A lysine on a target strand stands out in this site, because its backbone pairs with the CDR3 loop of the starting nanobody. The target is ubiquitin-related modifier 1 from Dekkera bruxellensis. All structures and binding effects here are predicted by computation, not measured.

Target sequence: MAGGINVDVEFLGGLDSIFGGLTKAKCIVTRKDNNVPTMRDLLAYIVQNILVDREKDLCVFMQEENVRPGILVLINDTDWELEGELNYKLNNDDLISFTSTLHGG

Starting nanobody: QVQLQESGGGLVQPGGSLRLSCTASESISSLRYVGWYRQISGKERELVARIFNVGGTTDYSDSVKGRFTITRDNTKNTVYLQMNSLKRGDTAVYYCNALQIVDEIVSIIWGQGTQVTVSS

Modelled complex:
């Protein structure tokens, strides 16, 4: 699909604290090669554009190229494990929720 | 939509300095960050430096750390990039860039670009 994929993102369970207090964001995710963006692309977008202090807080959200263990990821209210995790191809108007279940800070 | 206006580009010798300015049409305190990307001929646009509204946190690419300094002046709605110890590899079009969030909508905003040429 040409252009970007519109997704709605939520940061729950206290995660908004590393995103400048932002609990919801409407994002347009793109890829340079014009392929359909995936969840991996969304994670990169969030780290690059929404995360405020990467040196301090990256480890609160990410472990290597994946989300930190203890973060629940839902795609349209379905656990992302059922949808393909990092390889899930985004669809317009998807709701992606990230919830910290460990209350880390 | 906020508009960004760059100035300060030009021709400079290796080892020289330039200061870029980016002035916003709205308060820069309402923007999540303001900064610069650059496009070296034949390459993709890459982050140079940016400064976040919250806490004034700065983010620099490794290639410019220690040589470039980003600052802001909220009273003039302007962000500055001080570029010292310029190298021929810094030759590029430099684009002011900002991220605005209004009613949860994330908008990425670009200026028109200003050419920086480092040549003897």

Numbering is sequential along each chain, and mutations always belong to the binder.

## Variant 1

Problem: Binder Tyr33 hydrogen-bonds to target Asn49, and binder Val106 pairs backbones with target Lys26. What does Y33F/V106Q do?

Solution: It scores far below the start, with no reliable binding pose. Phenylalanine lacks the hydroxyl and glutamine makes a hydrophobic position polar, but their effects cannot be separated.

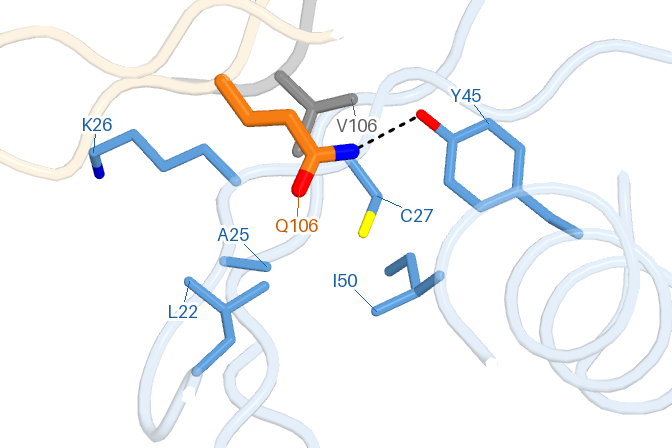
V106Q near target Lys26, Tyr45 and Ile50, with the old side chain gray, the new one orange and target residues blue. Only one of the repeated predictions is pictured each time, with dashes for its possible hydrogen bonds; the text goes by what most predictions agree on, which may be fewer bonds.

## Variant 2

Problem: Binder Thr57 in CDR2 rests against target Asp53. How does T57V fare?

Solution: The modelled interface improves, and T57V is carried forward. Valine touches target Val52 as well as Asp53. Exchanging a hydroxyl for a methyl probably suits that nonpolar neighbor.

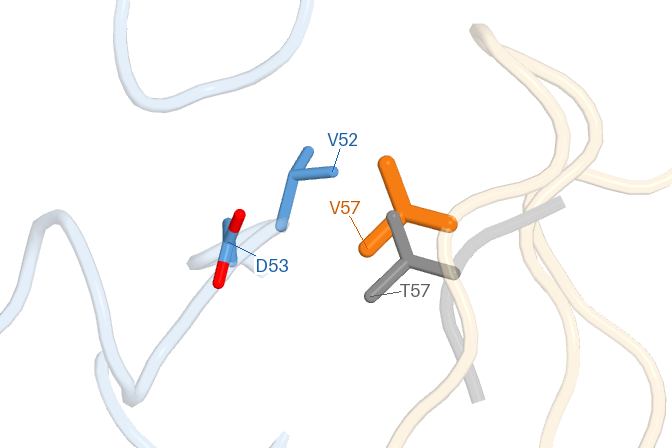
T57V beside target Val52 and Asp53.

## Variant 3

Problem: Binder Tyr33 and Leu99 contact target Asn49, while binder Arg50 hydrogen-bonds to the target's Gln48 backbone. What follows from Y33R/R50K/L99Y?

Solution: It is predicted to be strongly deleterious. No dependable pose emerges; lysine's shorter reach or crowding around target Asn49 might contribute.

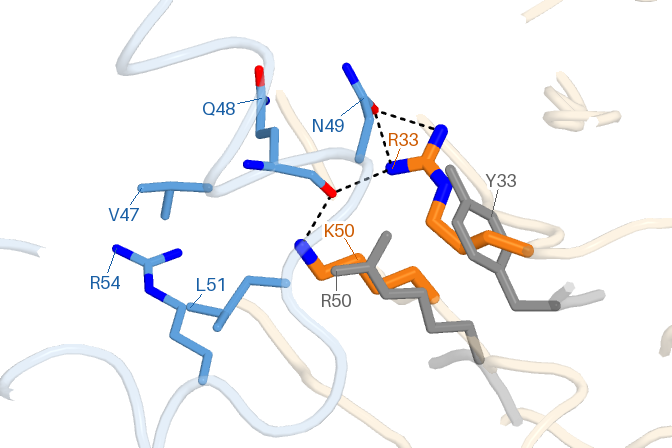
R50K and Y33R near target Gln48, Asn49 and Arg54.

## Variant 4

Problem: Binder Arg32 in CDR1 hydrogen-bonds to the target backbone at Phe19 and Ile50. Binder Glu104 touches target Lys24 and pairs backbones with Lys26. What about R32E/E104R?

Solution: The pair is predicted to diminish binding sharply, and the pose becomes uncertain. Glutamate cannot donate arginine's hydrogen bonds, and the new arginine may repel the target lysines.

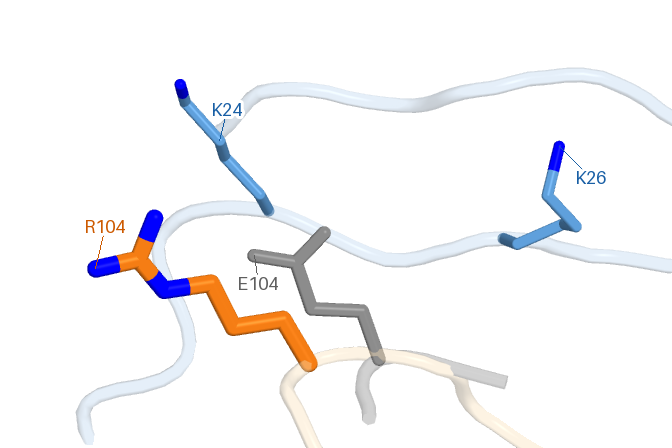
E104R beside target Lys24 and Lys26.

## Variant 5

Problem: Binder Asp59 forms a salt bridge with target Arg54, and binder Glu104 lies against target Lys24. How does D59W/E104Q compare?

Solution: It scores below the running best. Glutamine preserves the contacts at 104, whereas tryptophan replaces the salt bridge with packing, a plausible cost. Binder Ile108 also loses contact with target Tyr45.

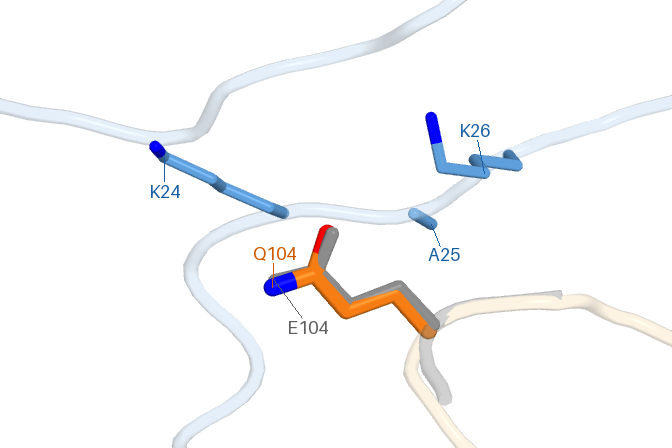
E104Q alongside target Lys24, Ala25 and Lys26.

## Variant 6

Problem: Y33I/L99T/E104R changes two binder residues touching target Asn49 and one touching target Lys24. What happens?

Solution: The modelled interface deteriorates greatly. Isoleucine meets target Asn49 without a hydrogen bond, threonine only grazes it, and arginine puts positive charge near target Lys24. Together these probably outweigh new contacts from binder Val106 and Ile108 to target Tyr45 and Asn49, respectively.

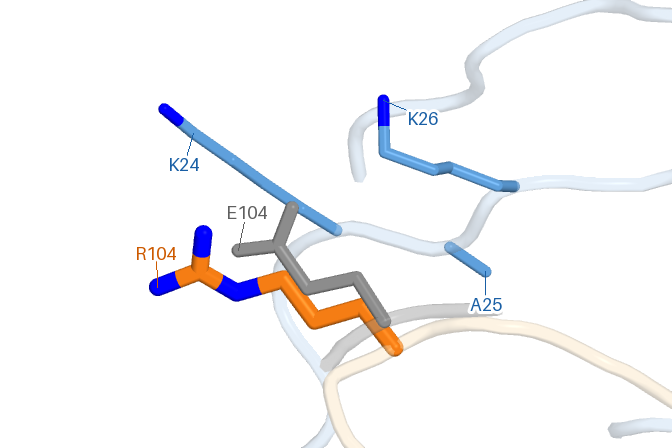
E104R against target Lys24, Ala25 and Lys26.

## Variant 7

Problem: Binder Tyr33 and Arg50 hydrogen-bond to target Asn49 and Gln48, respectively. Where does Y33I/R50V land?

Solution: It scores far below the running best and yields no trustworthy pose. Neither new side chain can hydrogen-bond, which may loosen the hold on this target helix.

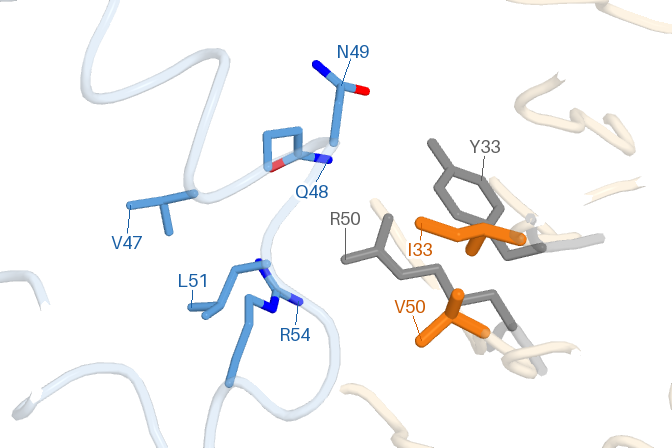
Y33I/R50V laid onto the earlier design's pose, near target Gln48 and Asn49.

## Variant 8

Problem: Binder Tyr33 contacts target Asn49, binder Asn53 has no lasting target contact, and binder Ile105 leans on target Lys26. What does Y33S/N53S/I105V do?

Solution: It is predicted to boost binding, and all three mutations join the running best. Valine still touches target Lys26, neither serine steadily engages the target, and binder Tyr37 loses its hydrogen bond to target Gln48. These contacts do not explain the gain. However, binder Tyr33 is dispensable here, so losing its hydrogen bond is a doubtful explanation for earlier declines.

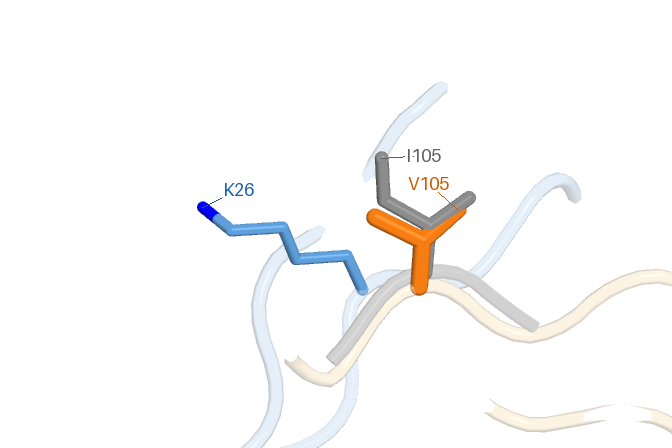
I105V beside target Lys26.

## Variant 9

Problem: Binder Arg50 bonds to the target's Gln48 backbone but sits near positively charged target Arg54. What is the effect of R50N?

Solution: This mutation is predicted to be deleterious. Asparagine makes no persistent target contact, suggesting that arginine's reach and hydrogen bond are worth more than relief from charge repulsion.

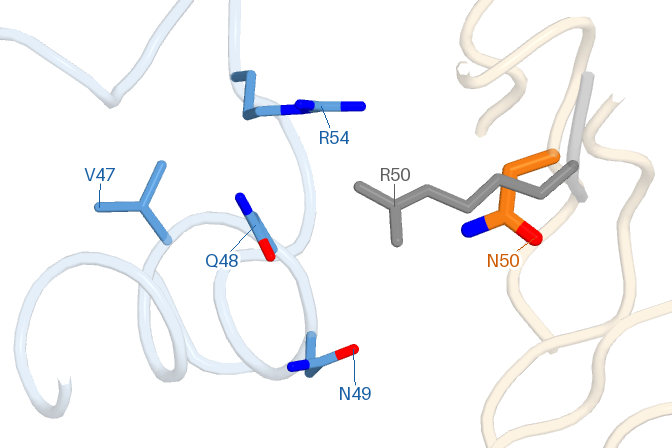
R50N near target Gln48 and Arg54.

## Variant 10

Problem: Binder Arg32 bonds to the target backbone at Phe19 and Ile50, and binder Val106 does so at Lys26. How does R32I/V106Q fare?

Solution: The modelled interface deteriorates severely, leaving no convincing pose. Isoleucine's side chain cannot donate hydrogen bonds, and glutamine may fit the paired strand less well than valine. Either could be responsible.

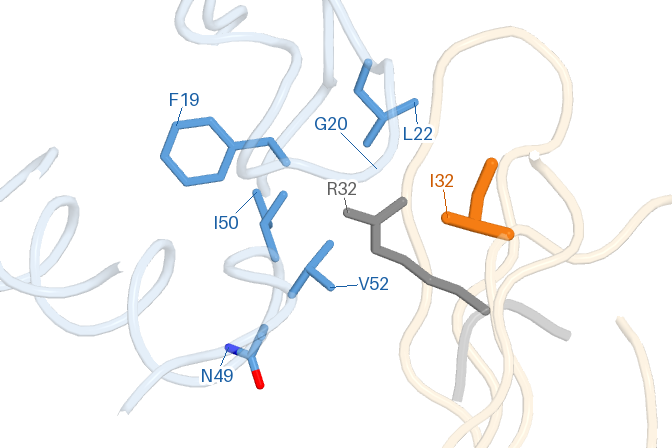
R32I near target Phe19, Leu22 and Ile50.

## Variant 11

Problem: In CDR3, binder Val105 touches target Lys26 and binder Ile108 touches target Tyr45. What comes of V105E/I108S?

Solution: The variant scores below the running best. Glutamate only brushes target Lys26 despite their opposite charges, and serine has no stable target contact. Reduced nonpolar packing is the likely cost.

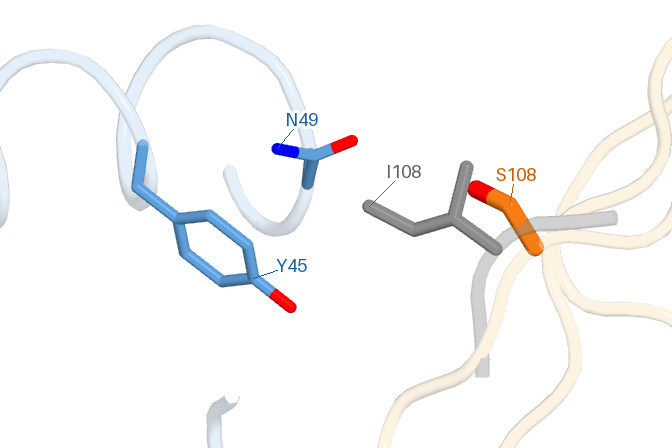
I108S near target Tyr45 and Asn49.

## Variant 12

Problem: Binder Phe52 rests on target Val52, while binder Val105 and Val106 engage target Lys26. What does F52V/V105Q/V106W bring?

Solution: It is predicted to diminish binding greatly, and the nanobody cannot be placed reliably. Losing the aromatic ring in CDR2 or adding bulk along the paired strand could each disturb the fit.

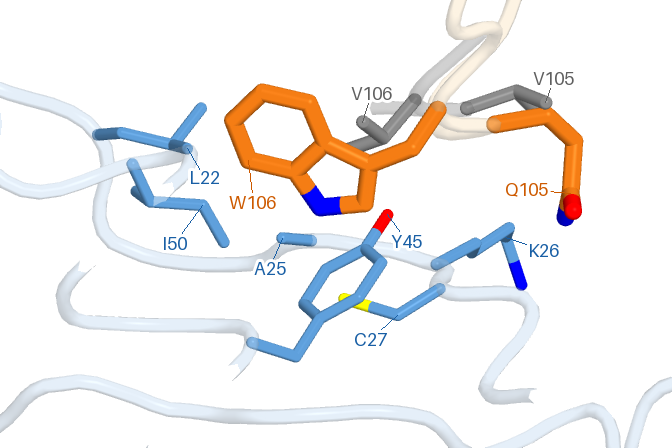
V106W and V105Q laid onto the earlier design's pose, near target Lys26 and Tyr45.

## Variant 13

Problem: Binder Arg32 contacts target Phe19 and Ile50, binder Phe52 meets target Val52, and binder Val106 pairs with target Lys26. What about R32Y/F52N/V106P?

Solution: It scores far below the running best, without a well-defined pose. Proline lacks the backbone NH used in strand pairing and asparagine offers little nonpolar surface, though no single mutation can be blamed.

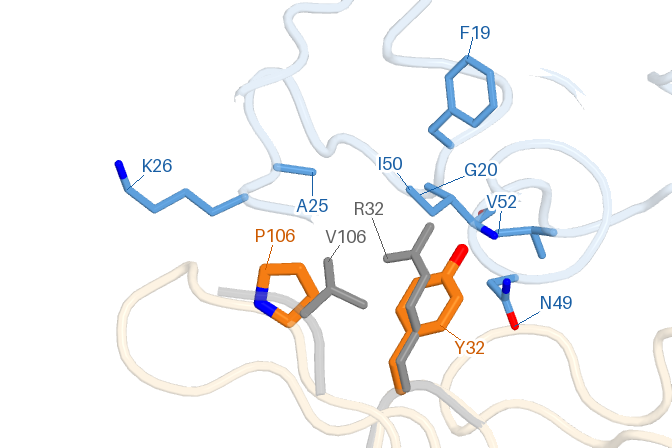
V106P and R32Y laid onto the earlier design's pose, near target Phe19, Lys26 and Ile50.

## Variant 14

Problem: Binder Arg32 bridges the backbones of target Phe19 and Ile50, and binder Glu104 lies along target Lys24 and Lys26. How does R32Y/E104Y compare?

Solution: The modelled interface improves greatly, making this the running best. Binder Tyr32 retains both hydrogen bonds and nestles against target Gly20, Leu22 and Ile50. Binder Phe52 gains contact with target Leu51, while contacts at binder position 104 are unchanged. The added packing probably helps, although this pair alone cannot assign credit.

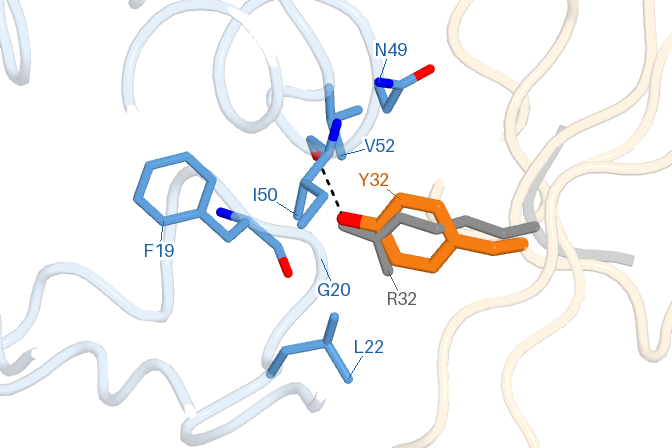
R32Y among target Phe19, Gly20, Leu22 and Ile50.

## Variant 15

Problem: Binder Tyr32 bonds to target Phe19 and Ile50, binder Phe52 covers target Leu51 and Val52, and binder Tyr104 touches target Lys24. What follows from Y32F/F52I/Y104K?

Solution: The combination is predicted to be highly deleterious. Lacking the hydroxyl, binder Phe32 loses both hydrogen bonds and touches only target Ile50. Isoleucine misses target Leu51, while lysine keeps the contacts at 104. New bonds from binder Arg50 to the target backbone at Asn49 and Leu51 apparently cannot compensate.

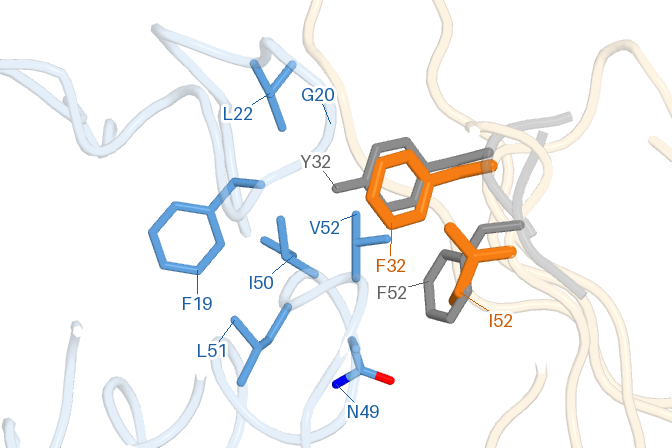
Y32F and F52I near target Phe19, Ile50, Leu51 and Val52.

## Variant 16

Problem: Binder Ile108 sits against target Tyr45. What does I108Y do?

Solution: It is predicted to diminish binding. The new tyrosine hydrogen-bonds to target Tyr45 and Asn49, but binder Tyr32 loses target Gly20 and Leu22, and binder Phe52 loses target Leu51. The larger ring may shift the nanobody, gaining local bonds at the expense of packing elsewhere.

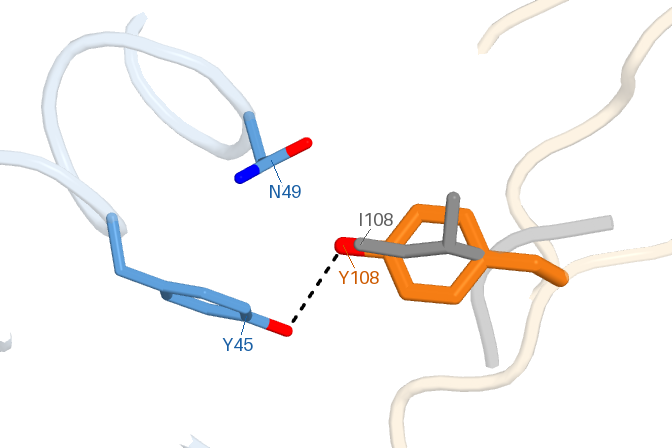
I108Y beside target Tyr45 and Asn49.

## Variant 17

Problem: Binder Tyr104 touches target Lys24 and pairs backbones with target Lys26. What happens when Y104E restores the original residue?

Solution: The reversal is predicted to be neutral, and the running best keeps tyrosine. Glutamate makes the same contacts, which points to R32Y as the main source of the gain in variant 14.

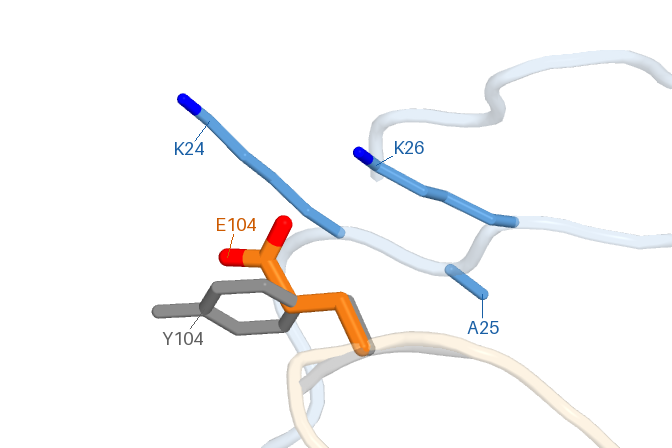
Y104E alongside target Lys24, Ala25 and Lys26.

## What the predictions favor

The best design overall is variant 14, which carries R32Y/Y33S/N53S/T57V/E104Y/I105V and scores far above the start, with a confidently predicted interface.

Final sequence: QVQLQESGGGLVQPGGSLRLSCTASESISSLYSVGWYRQISGKERELVARIFSVGGVTDYSDSVKGRFTITRDNTKNTVYLQMNSLKRGDTAVYYCNALQIVDYVVSIIWGQGTQVTVSS

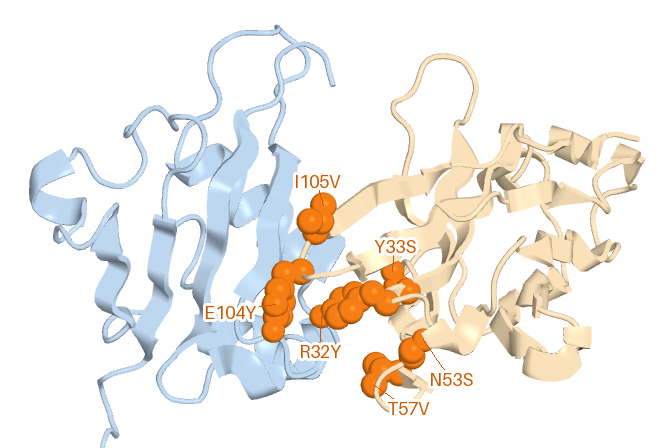
The final complex, with the target pale blue, the binder pale orange and side chains that differ from the start as orange spheres.

The predictions favor tyrosine at binder position 32, combining hydrogen bonds to the target backbone with packing around target Leu22 and Ile50. In CDR2, they favor a long hydrogen-bond donor, arginine, at 50 and a small hydrophobe, valine, at 57. Binder Phe52 over target Leu51 and Val52, and binder Asp59 opposite target Arg54, also seem worth keeping, although neither was changed alone. The framework adds untested salt bridges, from binder Glu44 and Lys65 to target Lys32 and Glu55, respectively.

In CDR3, the favored arrangement pairs the backbones of binder positions 104 and 106 with target Lys26. Tyrosine or glutamate serves at 104, with valines at 105 and 106 and isoleucine at 108.

Single mutations argue against asparagine at binder position 50 and tyrosine at 108. More tentatively, the combinations advise against removing the hydrogen-bond donor at 32, shrinking 52, placing positive charge at 104 or replacing binder Val106.